# Editing a nanobody against a VCBS repeat-containing protein

The target is a VCBS repeat-containing protein from an Ignavibacteria bacterium.

Target sequence: MKTLLLLFVALLGGYAFAQDSTFAVEDFNIKIQDAKLLAGDLDNKTVFERQFQDPYAYTLDIDGDGASELLINDDTQTDGQDYYTLYVYNTVGSFYLIDSIYSGLKEPYSFFSDEINNVVLVTGSPDFDSLNVAGQDDVFSPLVCWSFVDSSLNIVNDQLYNVFLQENEANMDYMDSFFKGKGKNCESSRLLKAVIASAYANYIYADEYALADKLLEEYYLCGDLKQFKEQISKLL

Starting nanobody, numbered sequentially along the chain: QVQLVESGGGLVQAEGSLRLSCLVSGDIFNLGNVGWYRQAPGKQREFVARIVWSGTTHYADSVRGRFTISKDNSKKTLYLQMGSLQPEDTAVYYCRLNAFRDYWGQGTQVTVSS

Predicted structure:
């Protein structure tokens, strides 16, 4: 069941670009062709260009001002593994890069948060990527949530709660199912370091420090638990 | 548990049409991006179409103009309307949800005869 994801990742990285596109956003005409972004003014005079590897573009009003920004997820492959970077461009008046955020193994996404009444952009935490087991289909990463404040993207994890608890419900279901198939012991829990670290981080972000410690003790059953907790804490 | 269940595949003659559906269980359908991928026998799985959370759609060049992706948030269902089908569209079609991790369905077979 899990091998299908690996095949998709390899196919997408092999110069098979998902789309060429042409569209308008606010004051600019946007063209993506052969992984190159071209931004032109409304007379189609090119004012910006940049080469990507395997991009896809979308528009989203990230600051709630009624004008959409341009967002690009770029997929860069190394040795058949996908790595993602999120780019955010200004589209009113002048065209320029607001920010770029390396997401590592986690493909960026977005949602609207009722808790902060704003759009949230979500990226992974690349410093945690090495906790994932090579060859496994599922990738786990503590999520970094961003909101547009004061003309820049700012981390807002400390203002969110429900998304982290919702993610942890799924993380614990994953771990419980894994243990049902593999047995629950040190060896099997060592294969779950990435999802355990993600679940721990989510409880920390949700100010559930006792639950974070309890989760770690319940799910990581190796004798180096203290060193693992210190490793997670340093990377947060 | 989150599950993605595809339906609507089958055998169709060239130039025919099919509509695929993917029902997503769980409350995460409104988080993240949804899409369709396909894998023909002996080939690697390839991208077909996606809807990012904001509503923007993307299509592979091989299907642009013939396929339409859509979703119904209230029914937690992703759709792929496939028109002008050709034998090279024969594949197992998978739905995907990219949220805090990737979720994949089991796939539904589409076979296009000459």
């Amino acid at each position: 069941m899990k091998t299908l994801l690996l095949l998709f990742v390899a196919l997408l990285g092999g110069y098979a670009f998902a789309q060429d596109s042409t569209f308008a956003v606010e004051d600019f005409n946007i063209k993506i062709q052969d992984a190159k972004l071209l931004a032109g003014d409304l007379d189609n005079k090119t004012v910006f260009e940049r080469q990507f590897q395997d991009p896809y573009a979308y528009t989203l009003d990230i600051d709630g001002d009624g004008a959409s920004e341009l967002l690009i997820n770029d997929d860069t492959q190394t040795d058949g593994q996908d790595y993602y970077t999120l780019y955010v461009y200004n589209t009113v008046g002048s065209f320029y890069l607001i920010d770029s955020i390396y997401s590592g193994l986690k493909e960026p996404y977005s949602f609207f948060s009722d808790e902060i009444n704003n759009v949230v952009l979500v990226t992974g935490s690349p410093d945690f990527d090495s906790l994932n087991v090579a060859g496994q289909d599922d990738v786990f990463s503590p999520l970094v949530c961003w909101s547009f404040v004061d003309s820049s993207l700012n981390i807002v994890n400390d203002q969110l709660y429900n998304v982290f608890l919702q993610e942890n419900e799924a993380n614990m279901d994953y771990m419980d199912s894994f243990f049902k198939g593999k047995g629950k012991n040190c060896e099997s829990s060592r294969l779950l370091k990435a999802v355990i670290a993600s679940a721990y981080a989510n409880y920390i972000y949700a100010d559930e420090y006792a639950l974070a410690d309890k989760l770690l003790e319940e799910y990581y059953l190796c004798g180096d638990l203290k060193q693992f907790k210190e490793q997670i804490s340093k990377l947060l | 548990q989150v599950q993605l269940v595809e339906s609507g595949g089958g055998l169709v003659q060239a130039e025919g049409s099919l509509r695929l559906s993917c029902l997503v269980s769980g409350d995460i359908f409104n988080l993240g991006n949804v899409g369709w991928y396909r894998q023909a026998p002996g080939k690697q799985r390839e991208f077909v179409a996606r809807i990012v959370w904001s509503g923007t759609t993307h299509y592979a060049d091989s299907v642009r103009g013939r396929f339409t992706i859509s979703k119904d948030n209230s029914k937690k269902t992703l759709y792929l309307q496939m028109g002008s089908l050709q034998p090279e569209d024969t594949a197992v079609y998978y739905c995907r949800l990219n949220a805090f991790r990737d979720y994949w369905g089991q796939g539904t077979q589409v076979t296009v005869s000459s």

Every structure and binding change here comes from computer prediction, with nothing measured in the lab.

## Trial 1: Phe100→Asn

Does Phe100→Asn weaken or strengthen the binder's association with the target?

Result: It is predicted to weaken it greatly. Phe100, in the binder's CDR3, rests against Glu167 on a target helix. With asparagine, no reliable bound arrangement emerges, suggesting that a small polar amide cannot replace the ring's broad surface. The starting design remains the running best.

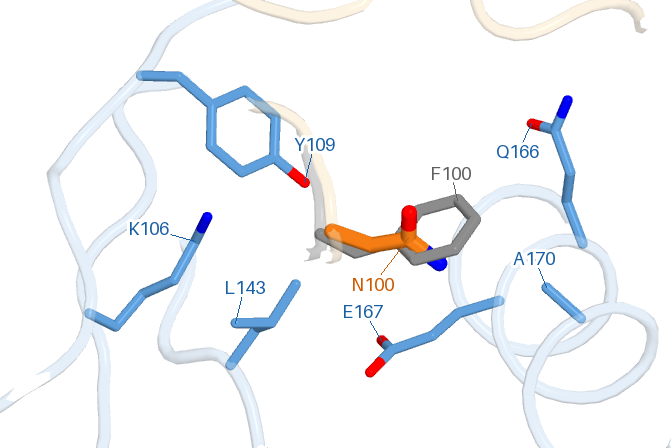
Phe100→Asn overlaid on the earlier pose near target Tyr109, Glu167 and Ala170, with the old side chain gray, the new one orange and target residues blue. Each close-up shows one of several predicted models, with close polar atoms joined by dashes; some don't hold up in repeat predictions, and the text doesn't count them.

## Trial 2: Asp27→Ser

Is Asp27→Ser an upgrade?

Result: No, a steep predicted downgrade. Asp27 in CDR1 only grazes the target's Gln166, yet the serine variant has no dependable pose. So faint a contact does not explain the loss, and the edit is dropped.

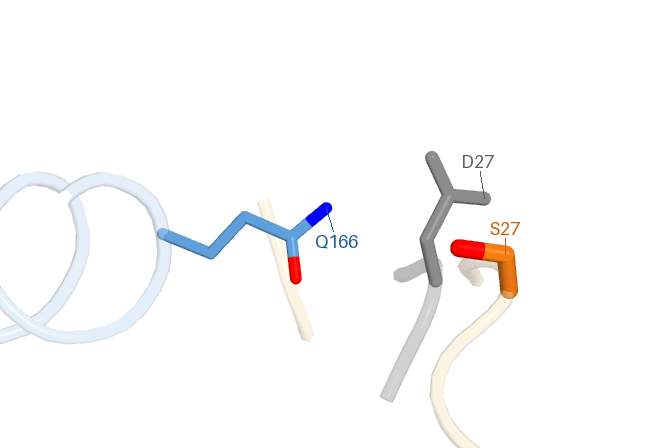
Asp27→Ser beside target Gln166.

## Trial 3: Gly32→His

What's the verdict on Gly32→His?

Result: Unfavourable, with much weaker predicted binding. Gly32 in CDR1 brushes the target strand at Tyr109 and Ser110. The variant sits differently, and His32 finds no consistent partner. Glycine may permit a close approach that a ring obstructs, so it stays.

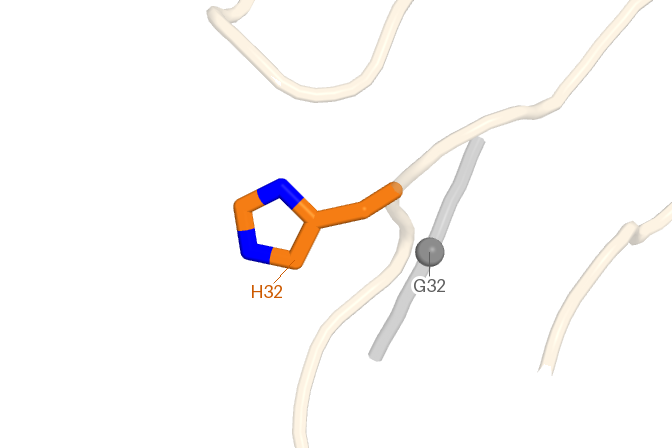
Gly32→His with the old binder overlaid on the new pose and no target residue near enough to draw.

## Trial 4: Asp27→Asn/Asn33→Glu

Good or bad for binding: Asp27→Asn/Asn33→Glu?

Result: Very bad, the prediction says. In CDR1, Asp27 skims target Gln166, while Asn33 lightly touches target Tyr56 and the Glu107 to Tyr109 stretch. The variant cannot be placed with confidence. Glu33 might be repelled by the target's Glu107, but losing Asp27 is already costly in Trial 2, so neither edit can be singled out. Both are discarded.

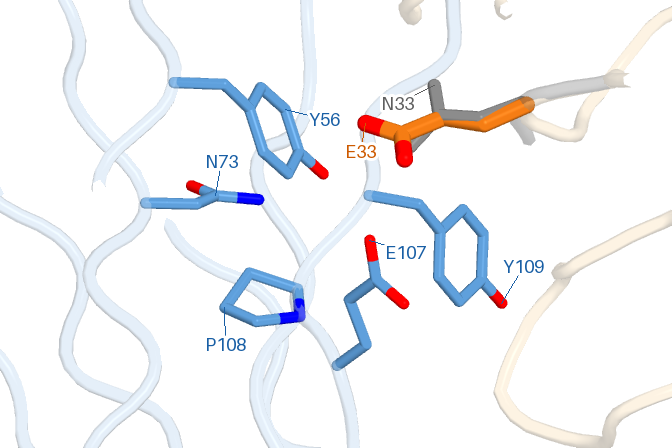
Asn33→Glu overlaid on the earlier pose near target Tyr56, Glu107, Pro108 and Tyr109.

## Trial 5: Trp53→Ile

How would you characterise the impact of Trp53→Ile on the bound state?

Result: Its predicted stability is essentially unaltered. Trp53 in CDR2 covers a largely hydrophobic patch of target Leu60, Ser110, Phe111 and Phe112. Isoleucine keeps all but Phe112. Elsewhere, the binder's Phe100 gains a backbone hydrogen bond to target Tyr109, while its Val52 loses touch with target Tyr56. The patch apparently accepts a smaller hydrophobic group, but with no net gain, the running best is unchanged.

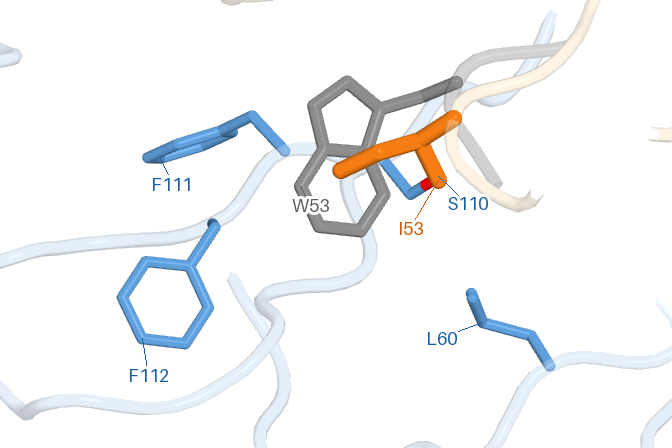
Trp53→Ile with target Leu60, Ser110, Phe111 and Phe112.

## Trial 6: Arg50→Tyr/Phe100→Met

Does the Arg50→Tyr/Phe100→Met variant associate more weakly or more strongly with the target?

Result: Far more weakly, according to the model. Arg50 in CDR2 lies against target Tyr56, and Phe100 against target Glu167. Replacing both leaves the pose uncertain. One edit removes a positive charge beside an aromatic ring and the other trades a flat ring for a flexible chain. Either could be responsible, and neither is kept.

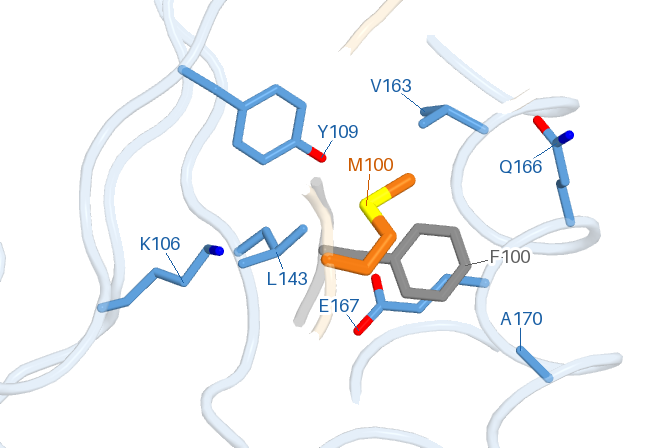
Phe100→Met overlaid on the earlier pose near target Tyr109, Val163, Glu167 and Ala170.

## Trial 7: Arg101→Lys

Is Arg101→Lys an upgrade?

Result: No, the model makes it a major downgrade. Arg101 in CDR3 forms a salt bridge with target Asp138 and leans on target Phe140 and Tyr174. Lysine preserves the charge but yields no trustworthy pose. Arginine's longer reach and flat guanidinium group probably matter among these rings, and it is retained.

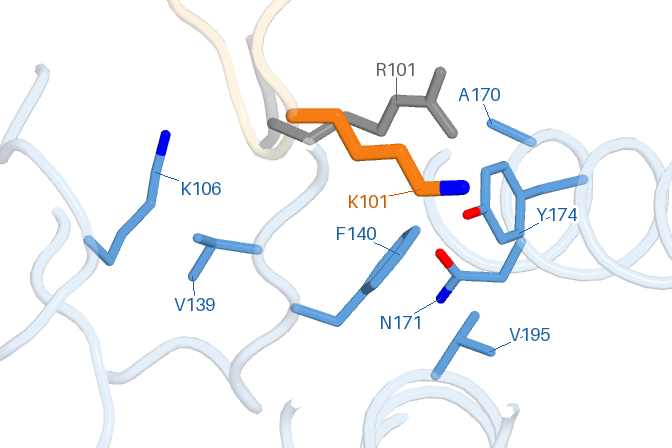
Arg101→Lys overlaid on the earlier pose near target Phe140, Asn171 and Tyr174.

## Trial 8: Arg50→Lys

What's the verdict on Arg50→Lys?

Result: Unfavourable, as computed binding falls sharply. The binder's contact from Arg50 to target Tyr56 gives way to an unresolved pose. Guanidinium can lie flat on an aromatic ring in a way that lysine's compact amine cannot, which may be why charge alone falls short. Arg50 stays.

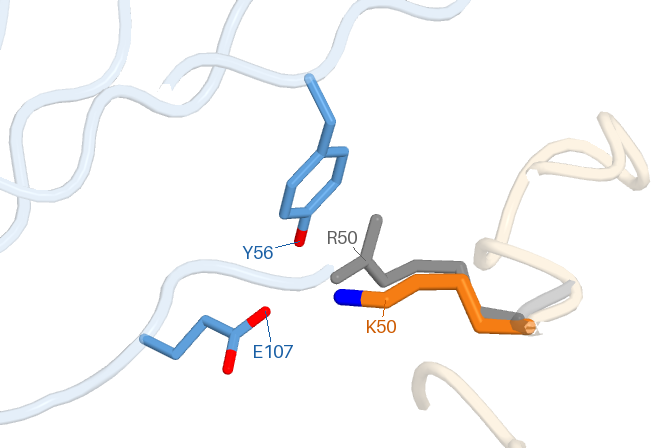
Arg50→Lys overlaid on the earlier pose near target Tyr56 and Glu107.

## Trial 9: Phe100→Ser

Good or bad for binding: Phe100→Ser?

Result: Bad, by a wide predicted margin. Serine removes the ring that meets target Glu167, and no convincing complex remains. As with asparagine, a small polar group seems unable to fill the space beside the helix. The starting design is still the running best.

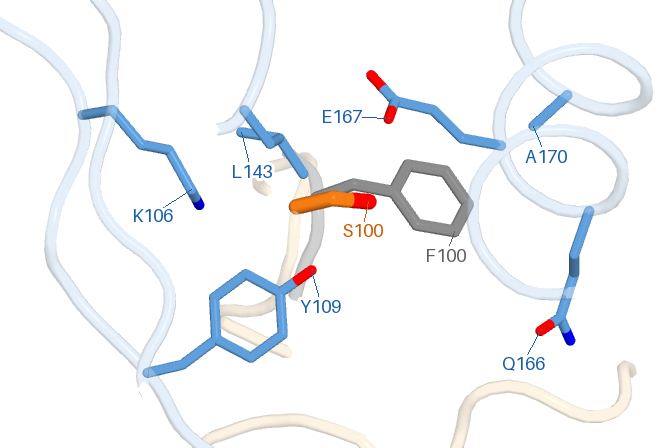
Phe100→Ser overlaid on the earlier pose near target Tyr109, Leu143, Glu167 and Ala170.

## Trial 10: Arg101→Trp

How does Arg101→Trp affect the bound state?

Result: The modelled bound state is strongly destabilised. Tryptophan offers a flat surface for target Phe140 and Tyr174 but no charge for Asp138, and the binder finds no clear placement. Taken with lysine, this suggests the site favours arginine's combination of reach, shape and charge. The edit is set aside.

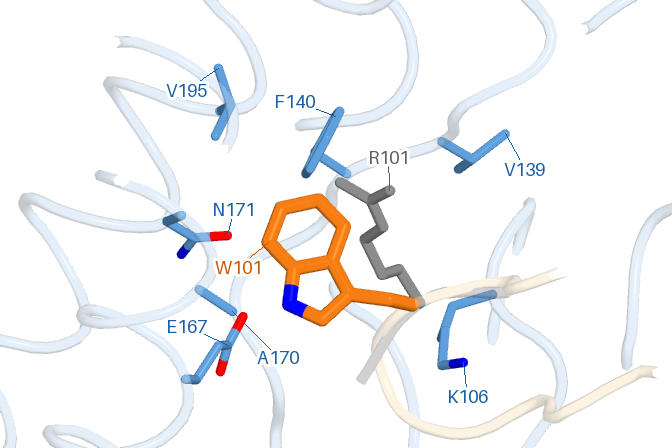
Arg101→Trp overlaid on the earlier pose near target Lys106, Phe140 and Glu167.

## Trial 11: Leu31→Met

Does Leu31→Met weaken or strengthen the association?

Result: It strengthens the predicted association. Both leucine and methionine at this CDR1 position nestle against target Phe111, so no new partner accounts for the gain. Methionine's flexible, unbranched chain and polarisable sulfur may simply fit the ring better. This variant becomes the running best.

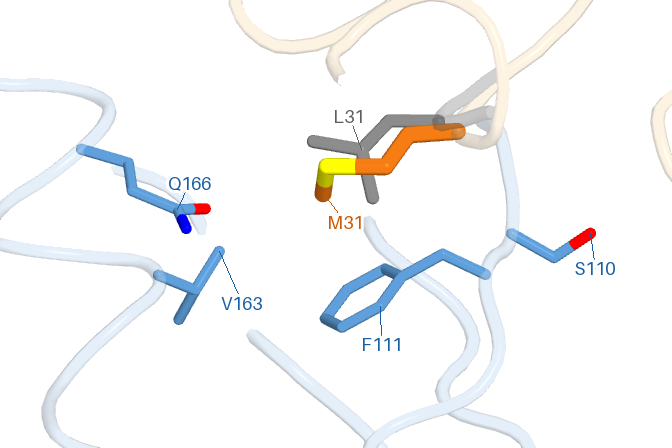
Leu31→Met with target Ser110, Phe111, Val163 and Gln166.

## Trial 12: Trp53→Tyr/His58→Asn

Is Trp53→Tyr/His58→Asn an upgrade?

Result: Yes, a predicted upgrade on the Met31 design. Both edits lie in CDR2. Tyr53 holds on to target Leu60, Ser110 and Phe111, giving up tryptophan's contacts with Phe112 and Val119. Asn58 keeps histidine's packing on target Tyr56 and its hydrogen bond to the Ala57 backbone, but no longer touches Gln19.

That target glutamine now meets the binder's Phe47 and hydrogen-bonds with its Arg50. The binder's Thr56 also gains a hydrogen bond to the backbone of target Thr59, although Val52 loses target Tyr56. Smaller side chains may let their neighbours settle closer, but the credit belongs to the pair. Both join Met31 in the running best.

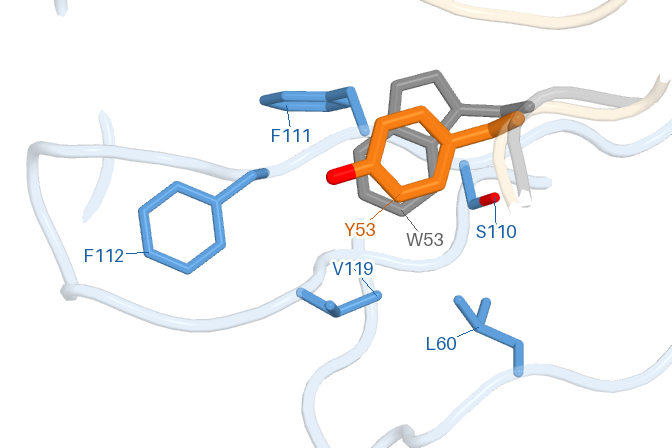
Trp53→Tyr with target Leu60, Ser110, Phe111, Phe112 and Val119.

## Trial 13: Thr56→Ile/Phe100→Gly

What's the verdict on Thr56→Ile/Phe100→Gly?

Result: Unfavourable, with binding expected to be far weaker. Thr56 in CDR2 rests on target Tyr58 and hydrogen-bonds to the Thr59 backbone. Phe100 now contacts target Glu167 and Ala170, its backbone bonding to Tyr109. The edits remove a hydroxyl and a whole ring, and the pose becomes unreliable. Earlier Phe100 swaps make glycine a suspect, but isoleucine's effect cannot be separated out. Neither is carried forward.

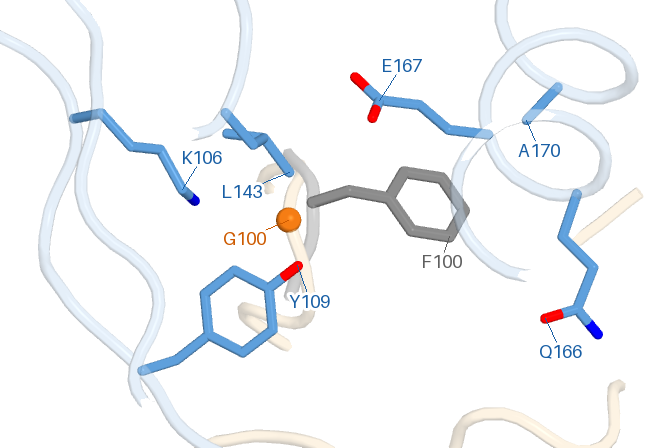
Phe100→Gly overlaid on the earlier pose near target Tyr109, Glu167 and Ala170.

## Trial 14: Ser54→Val/Asn58→His

Good or bad for binding: Ser54→Val/Asn58→His?

Result: Bad, with a large computed loss. In CDR2, Val54 still touches target Leu60 but cannot make serine's hydrogen bond to the Thr59 backbone. His58 matches asparagine's contacts with target Tyr56 and Ala57. The binder also loses the hydrogen bonds from Arg50 to target Gln19 and from Thr56 to target Thr59, plus Asp61's packing on target Asp20. The missing hydroxyl is a plausible cause, though restoring histidine may also undo part of the Trial 12 gain. The running best stands.

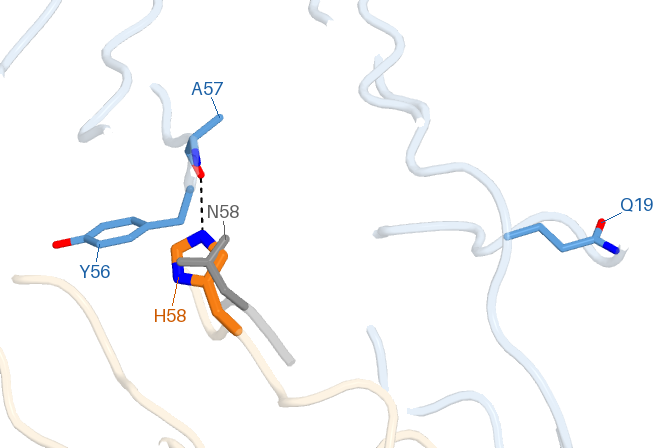
Asn58→His with target Gln19, Tyr56 and Ala57.

## Trial 15: Met31→Arg

How would you characterise the impact of Met31→Arg on the bound state?

Result: It is heavily destabilised in the prediction. The binder shifts to another pose. Where methionine meets target Phe111, Arg31 instead forms a salt bridge with target Asp127, touches Leu235 and hydrogen-bonds to the Leu236 backbone. These new contacts evidently do not compensate. The Phe111 site seems to prefer an uncharged, hydrophobic partner, and Met31 stays.

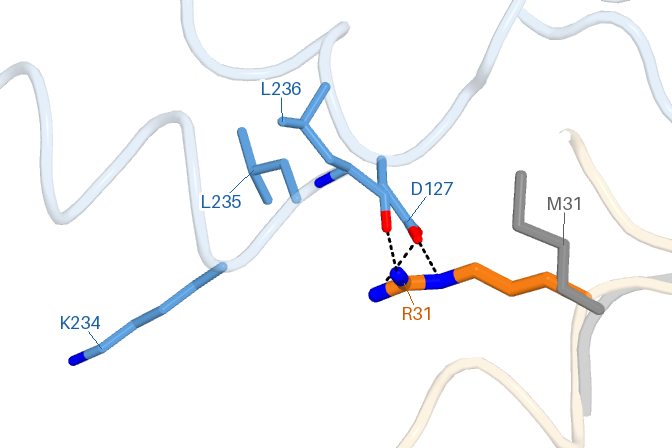
Met31→Arg with the old binder overlaid on the new pose, near target Asp127, Leu235 and Leu236.

## The overall best design

The best design comes from Trial 12 and carries Leu31→Met/Trp53→Tyr/His58→Asn. It is predicted to bind far better than the starting nanobody, with a confidently modelled interface.

Final sequence: QVQLVESGGGLVQAEGSLRLSCLVSGDIFNMGNVGWYRQAPGKQREFVARIVYSGTTNYADSVRGRFTISKDNSKKTLYLQMGSLQPEDTAVYYCRLNAFRDYWGQGTQVTVSS

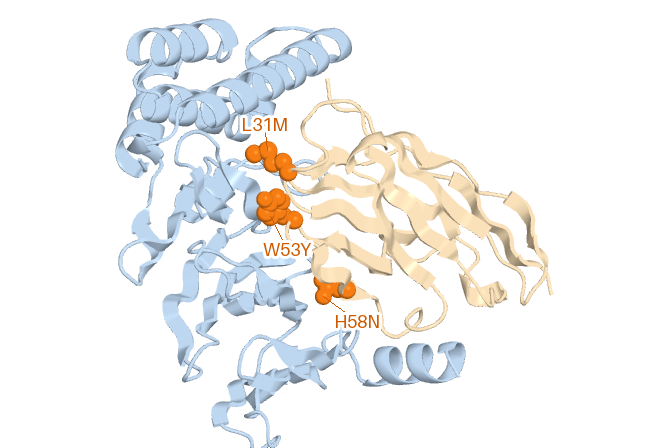
The whole final complex, with the target pale blue, the binder pale orange and the side chains that differ from the start as orange spheres.

## What this target wants from a binder

Around target Phe111 and Leu60, the predictions favour methionine at binder position 31 and a hydrophobic or aromatic group at 53, where tyrosine does well alongside Asn58. They also favour Gly32, whose backbone hydrogen-bonds with that of target Ser110 in the final model.

Along the target strand from Tyr56 to Leu60, the favoured design uses small polar side chains, Ser54, Thr56 and Asn58, to hydrogen-bond with the backbone. Arg50 links target Tyr56 and Gln19.

In CDR3, the predictions favour phenylalanine at 100 against the target helix and arginine at 101 against target Phe140 and Tyr174, although its Asp138 salt bridge is absent from the final model. The binder's Arg96 pairs with target Glu107, and Asn98 and Ala99 hydrogen-bond to target Lys106, but none of these three is varied here.

The predictions argue against shrinking Phe100, using lysine in place of Arg50 or Arg101, putting tryptophan at 101, or introducing arginine at 31 or histidine at 32. They also favour leaving Asp27 alone, however little it appears to touch.